The target is soluble KIT ligand from Listeriaceae, possibly a single domain of it: MNVTQKLYISQKECFDTIVSSAIYDVKNATGKTVQRHKLEGHKYQRTMSNGALATTKIVQVKPYELYQFETSSRVNTHTTTYTIKSTSETTCEVTYNELIETEKTLNKMNNIIVGFMFGFFRKKRVKNLLKSIELSVINESKKKQEKSAAKSEQ

The starting binder is a nanobody, with residues numbered sequentially along each chain rather than by an antibody scheme: QVQLQESGGGLVQAGGSLRLSCAASGRTLSDYVLGWFRQAPGTEREFVAAIDWSDGDTYYADSVKGRFTISIDKAKNTVYLQMNSLKPEDTAVYYCAAEGFGLGSGRTSYWGQGTQVTVSS

The site spans target helices, strands and a loop. The binder's CDR3 reaches a hydrophobic patch around the target's Val126, Leu129 and Ile133, and a polar one formed by Ser21, Asp25 and Arg46. Three CDR2 aspartates pair with the target's Lys124, while CDR1 and framework residues add packing.

All structures and effects described here are computed predictions for the interface, not measurements. Each trial modifies the parent, the best design up to that point.

## Trial 1

The pair p.Phe101Gly + p.Gly102Phe is expected to leave affinity about the same. Binder position 101 gives up its packing against the target's Tyr96, Val126 and Leu129, while the new Phe102 rests on the target's Asp25. One contact may offset the other.

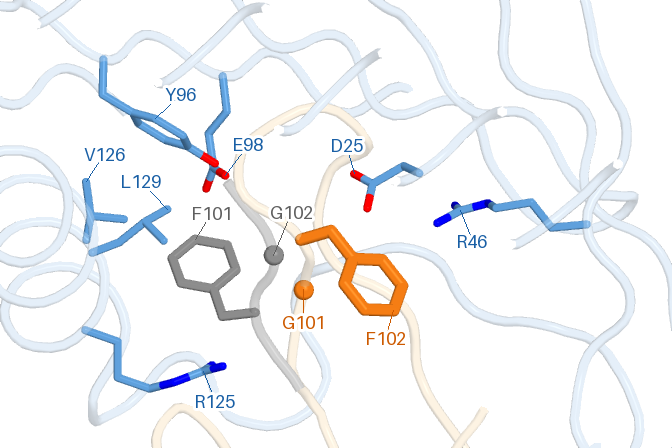
The swaps p.Phe101Gly + p.Gly102Phe near target Asp25, Tyr96 and Leu129, with old side chains gray, new ones orange and target residues blue. In every panel, a dashed line is a polar contact in that particular model; a bond that most other predictions lack is treated as absent in the text.

## Trial 2

With p.Asp52Val + p.Glu99Trp + p.Phe101Ile, affinity is expected to fall sharply. No reliable binding mode emerges. In the parent, Asp52 forms a salt bridge with the target's Lys124, and Glu99 lies against the target's Phe118 and hydrogen-bonds through its backbone to Arg125. Losing both acids beside a basic helix is a plausible cause, although the Phe101 swap may contribute.

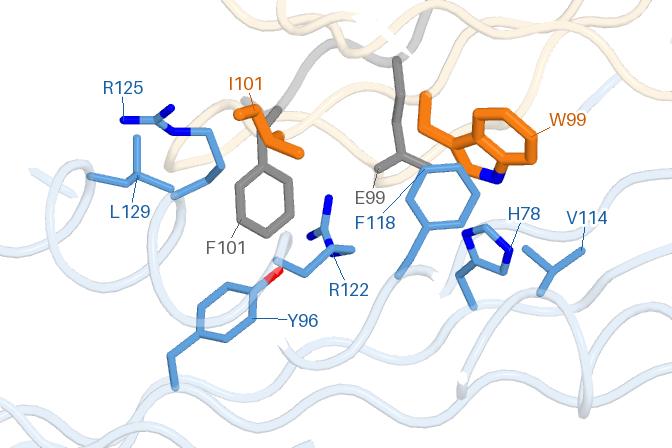
The swaps p.Phe101Ile and p.Glu99Trp with target Tyr96, Phe118 and Arg125.

## Trial 3

Little change in affinity is expected from p.Gly102Ser + p.Gly106Arg + p.Tyr110Arg. Ser102 gains hydrogen bonds to the target's Ser21 and Asp25, and Arg106 to the target's Arg46 and His78. However, binder position 110 leaves the target's Ser49, and framework Phe37 leaves the target's Ile113. The added polar contacts seem only to balance the lost packing.

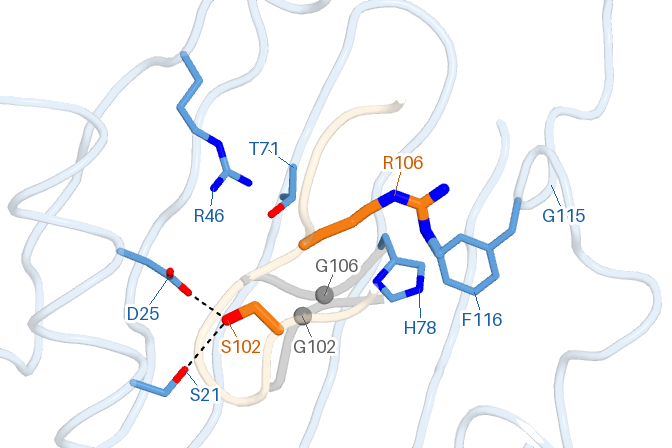
The swaps p.Gly106Arg and p.Gly102Ser with target Ser21, Asp25, Arg46 and His78.

## Trial 4

The combination p.Gly35Pro + p.Ala50Pro + p.Asp57Thr is expected to reduce affinity. The complex cannot be modelled with confidence. Binder Gly35 and Ala50 had little contact to lose, but prolines may distort their strands, and Thr57 lacks the charge that paired with the target's Lys124.

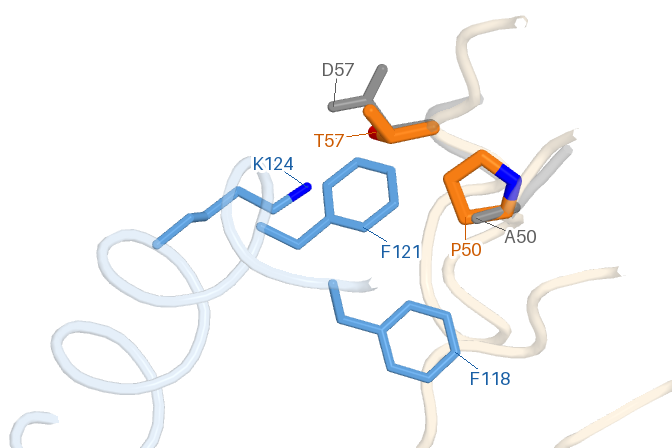
The swaps p.Asp57Thr and p.Ala50Pro, overlaid on the parent's pose, with target Phe118, Phe121 and Lys124.

## Trial 5

On its own, p.Glu99Arg is expected to reduce affinity. The binder's placement becomes uncertain. Glu99 sits by the target's Phe118 and Arg125, so reversing its charge probably brings repulsion from that arginine.

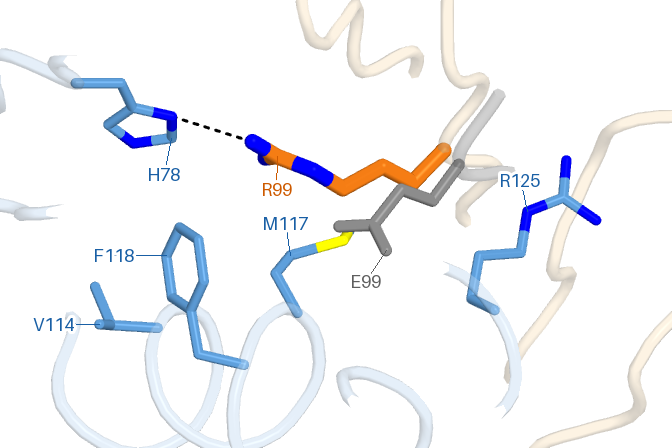
The swap p.Glu99Arg with target Met117, Phe118 and Arg125.

## Trial 6

Affinity is expected to hold steady with p.Leu34Phe + p.Gly100Ser + p.Tyr110Lys. Binder positions 34 and 100 make no lasting contact before or after. Lys110 only grazes the target's Ser49, where tyrosine packed, and the binder's Ser30 gains a backbone hydrogen bond to the target's Arg125. As in trial 3, Tyr110 appears replaceable.

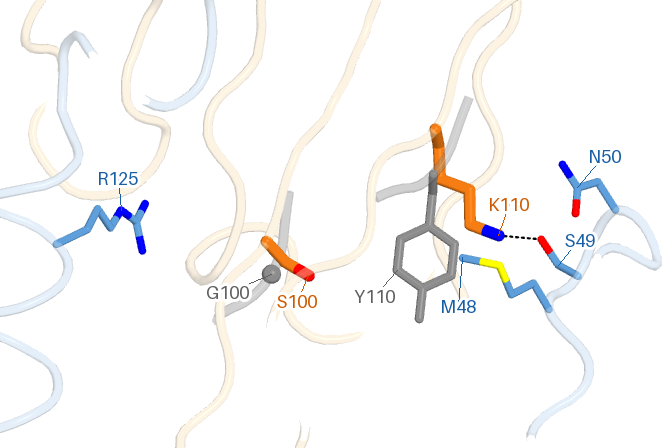
The swaps p.Tyr110Lys and p.Gly100Ser with target Ser49 and Arg125.

## Trial 7

Lower affinity is expected for p.Leu34Asn + p.Tyr59Phe + p.Leu103Phe. No dependable pose is found. In the parent, Leu103 nestles against the target's Ser21, Leu129 and Ile133, and Tyr59 against the target's Phe120. A ring at 103 may fit poorly, or polar Asn34 may unsettle the nanobody's core; the effects cannot be separated.

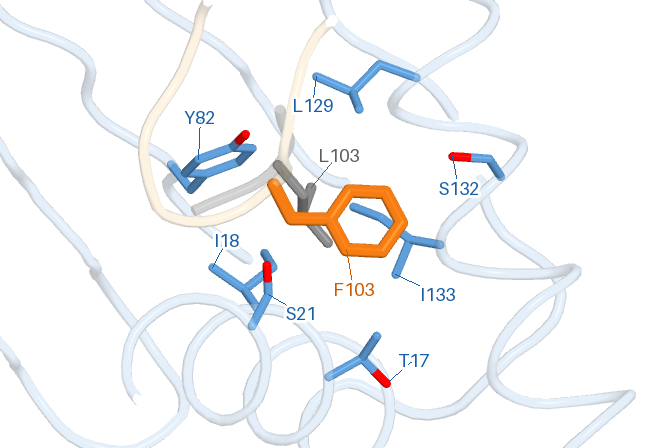
The swap p.Leu103Phe with target Ser21, Tyr82, Leu129 and Ile133.

## Trial 8

Together, p.Ala50Ser + p.Asp57Leu + p.Glu99Asp are expected to reduce affinity. The docking is again uncertain. Leu57 cannot form a salt bridge with the target's Lys124, while Asp99 keeps its charge but has less reach than glutamate. Either could matter, as could a hydroxyl at binder position 50, near the target's Phe121.

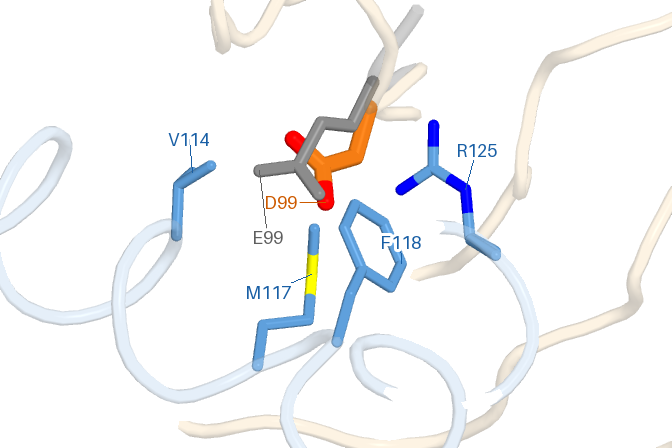
The swap p.Glu99Asp, superposed on the parent's pose, with target Phe118 and Arg125.

## Trial 9

The single swap p.Gly102Tyr is expected to enhance affinity greatly. Glycine only brushed the target's Tyr82, and tyrosine lightly touches Asp25, Tyr82 and Leu129, too little to explain the gain. Elsewhere, the binder's Thr108 and Trp111 gain hydrogen bonds to the target's Arg46 and Ser49, respectively, suggesting a better-seated CDR3. This variant becomes the parent.

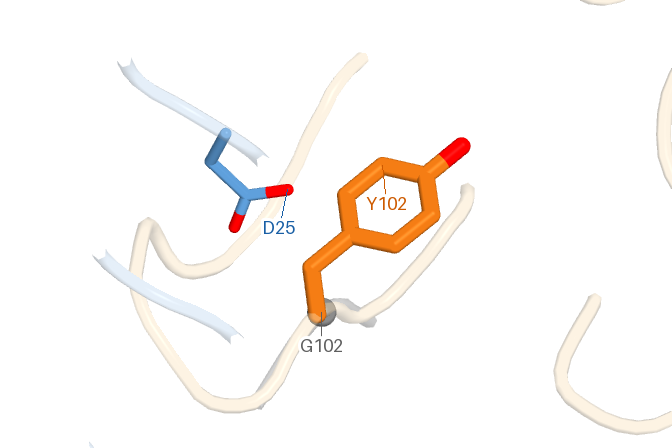
The swap p.Gly102Tyr beside target Asp25.

## Trial 10

A steep drop in affinity is expected from p.Tyr59Glu + p.Glu99Tyr + p.Leu103Met. The model gives no trustworthy arrangement. All three swaps alter established contacts: Tyr59 packs against the target's Phe120, Glu99 now forms a salt bridge with the target's Arg125, and Leu103 fills the pocket by the target's Leu129. None can be blamed individually.

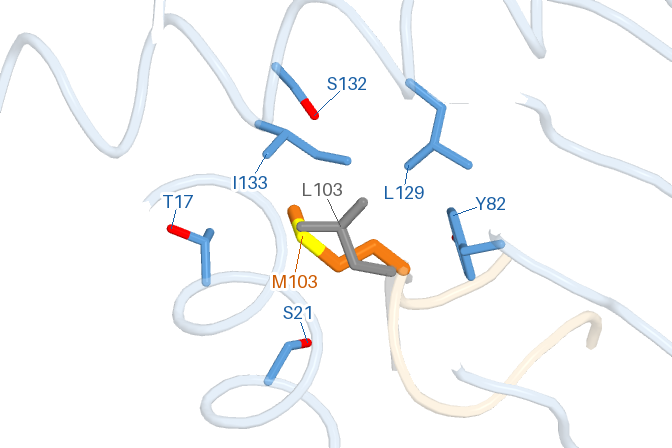
The swap p.Leu103Met with target Thr17, Tyr82, Leu129 and Ile133.

## Trial 11

The swaps p.Gly100Asn + p.Ser105Thr are expected to leave affinity essentially unchanged. Asn100 makes no lasting contact, and Thr105 packs against the target's Asp25 and Arg46 without serine's hydrogen bonds. The binder shifts, and its Glu99 trades the target's Arg125 for Arg122, which may help compensate.

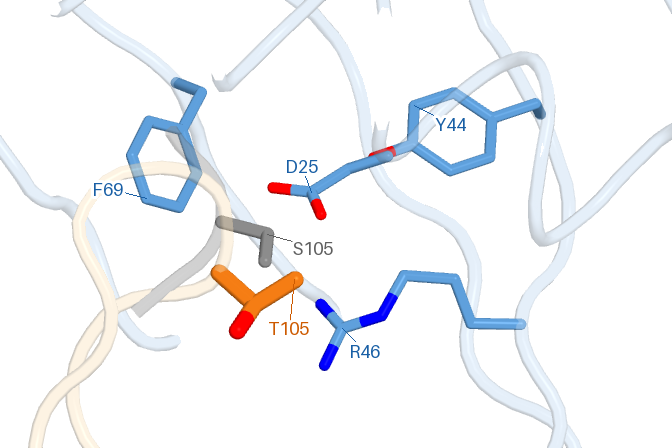
The swap p.Ser105Thr with target Asp25, Tyr44 and Arg46.

## Trial 12

The pair p.Phe101Leu + p.Arg107Thr is expected to enhance affinity. Leu101 loses the target's Tyr96 but keeps Arg125, Val126 and Leu129. Thr107 exchanges a salt bridge with the target's Glu98 for hydrogen bonds to Arg46, through its backbone, and to Arg122. The binder's Glu99 also gains a salt bridge with that Arg122, so removing a positive charge may suit this basic surface. Both swaps are carried forward, their separate shares unknown.

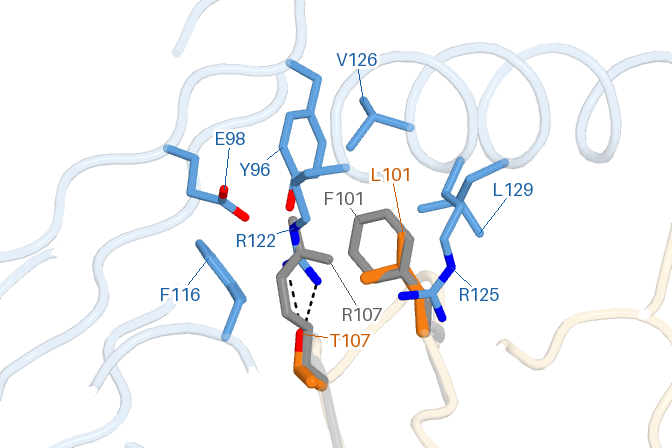
The swaps p.Arg107Thr and p.Phe101Leu with target Glu98, Arg122, Val126 and Leu129.

## Trial 13

Introducing p.Leu101Arg is expected to reduce affinity. Arg101 gains a hydrogen bond to the target's Tyr96 and a salt bridge with Glu98, and still packs against Val126 and Leu129. Yet the binder's Glu99 loses its salt bridge with the target's Arg125, and Thr107 its bond to the target's Arg46. The new charge seems to disturb more than it adds.

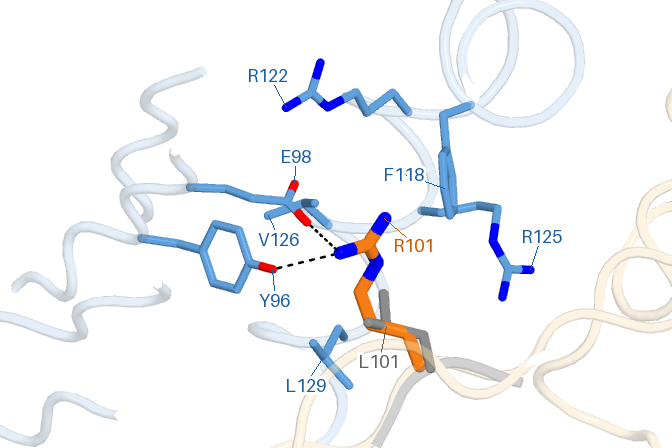
The swap p.Leu101Arg with target Tyr96, Glu98 and Arg125.

## Trial 14

Affinity is expected to decline with p.Ile51Leu + p.Gly104His + p.Ser105Asp. Binder position 51 remains peripheral. His104 replaces glycine's backbone bonds to the target's Ser21 and Tyr67 with extensive packing and new hydrogen bonds, but neighbouring Leu103 loses the target's Thr17 and Ile18. Asp105 faces the like charge of the target's Asp25, where serine hydrogen-bonded. Crowding and repulsion are both plausible causes.

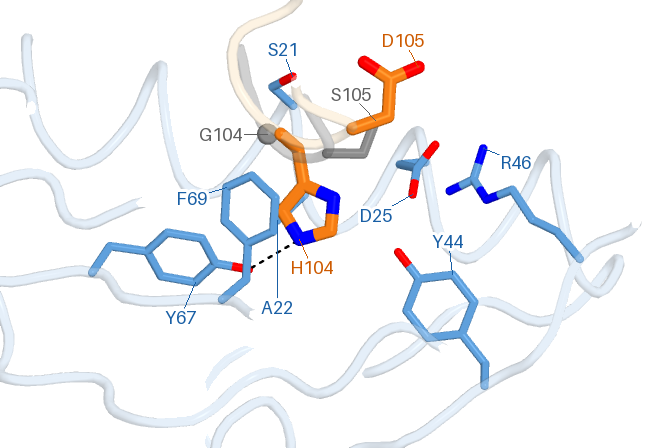
The swaps p.Gly104His + p.Ser105Asp with target Ser21, Asp25, Arg46 and Tyr67.

## Trial 15

By itself, p.Gly100Asp is expected to reduce affinity severely. Asp100 only skims the target's Asn50 and Arg122, and the pose moves. The binder's Asp31 now pairs with the target's Arg125, while Glu99 loses its salt bridge with Arg122 and its backbone bond to Arg125. Since serine and asparagine were tolerated here in combinations, the charge is the likelier problem.

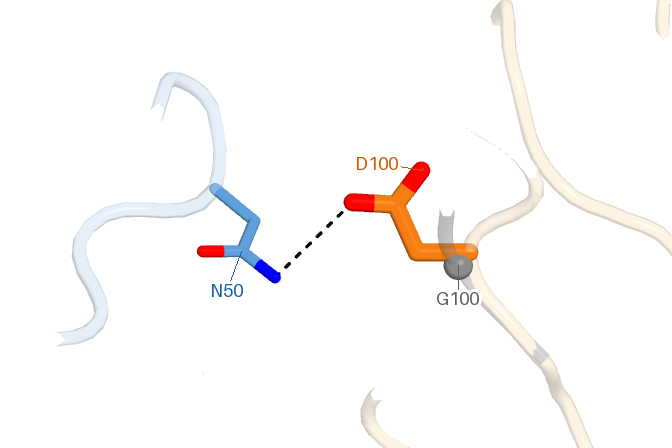
The swap p.Gly100Asp by target Asn50, with the parent overlaid on the new pose.

## Trial 16

The combination p.Tyr32Val + p.Gly100Phe + p.Tyr102Gly is expected to enhance affinity. Val32 and Phe100 only graze the target's Arg125, and the restored Gly102 lightly touches the target's Tyr82 and Leu129. These contacts do not explain the gain, but Tyr102 is evidently dispensable in this setting. All three swaps pass into the new parent.

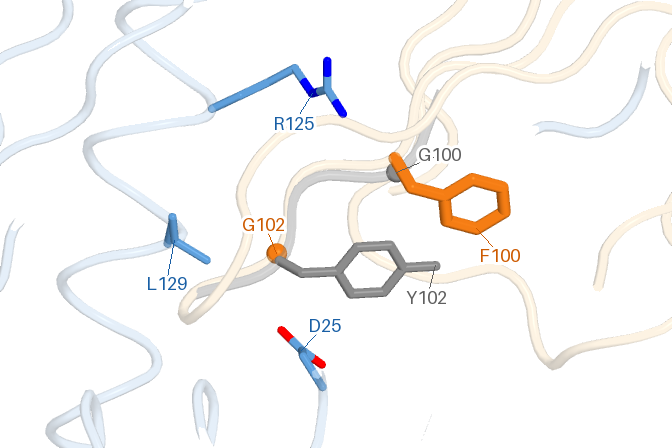
The swaps p.Tyr102Gly and p.Gly100Phe with target Asp25, Arg125 and Leu129.

## Trial 17

With p.Leu103Phe + p.Thr107Asn, a large loss of affinity is expected. Phe103 touches the same target residues as leucine, so its contacts reveal no cause, though the ring may strain the fit. Asn107 keeps the backbone bond to the target's Arg46 but loses the hydrogen bond to Arg122. Either swap could be responsible.

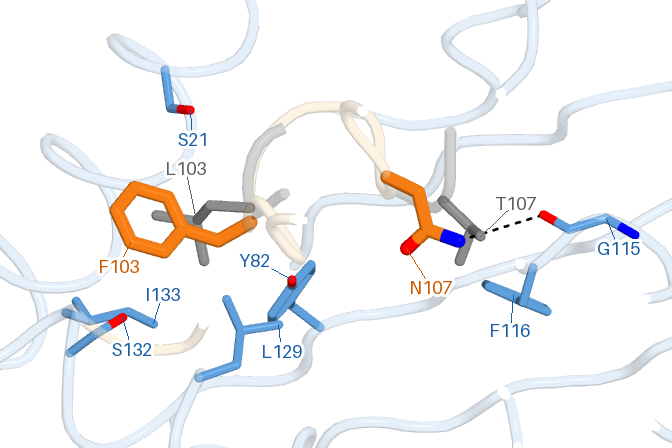
The swaps p.Leu103Phe + p.Thr107Asn with target Ser21, Tyr82, Leu129 and Ile133.

## The resulting design

The best design overall comes from trial 16: QVQLQESGGGLVQAGGSLRLSCAASGRTLSDVVLGWFRQAPGTEREFVAAIDWSDGDTYYADSVKGRFTISIDKAKNTVYLQMNSLKPEDTAVYYCAAEFLGLGSGTTSYWGQGTQVTVSS

It differs from the start by p.Tyr32Val + p.Gly100Phe + p.Phe101Leu + p.Arg107Thr. Its interface is modelled with confidence, and its predicted affinity is much higher than the starting binder's.

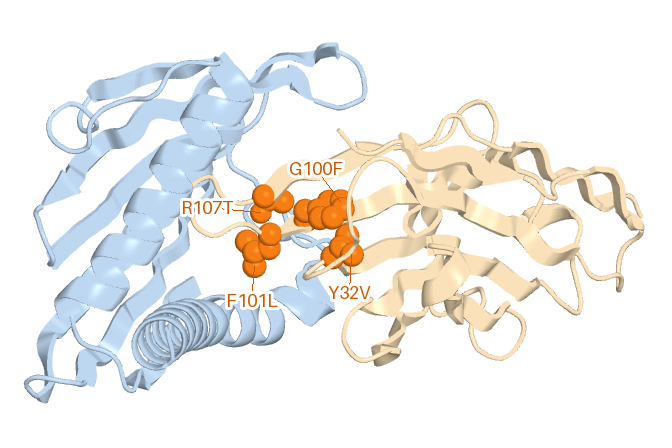
The final complex, with the target pale blue, the binder pale orange and side chains that differ from the start as orange spheres.

## What the target asks of a binder

The predictions favor acids facing the target's basic helix: binder Glu99 against Arg122 and Arg125, and Asp52, Asp55 and Asp57 around Lys124. They favor leucines at binder positions 101 and 103 on the hydrophobic patch around the target's Leu129, followed by compact Gly104, Ser105 and Thr107, which hydrogen-bond to the target's Ser21, Tyr67, Asp25, Arg46 and Arg122. The binder's Val33, Phe37, Phe47 and Tyr59 supply nonpolar cover for the target's Met117, Phe118, Phe120 and Phe121. Binder position 110 appears tolerant, and the value of a ring at 102 depends on context.

The clearest swaps to avoid, each tried alone, are arginine at binder position 99 or 101 and aspartate at 100. Combined swaps also argue, less directly, against replacing Leu103 or the CDR2 acids, enlarging Gly104, placing an acid at 105, or putting prolines at 35 and 50.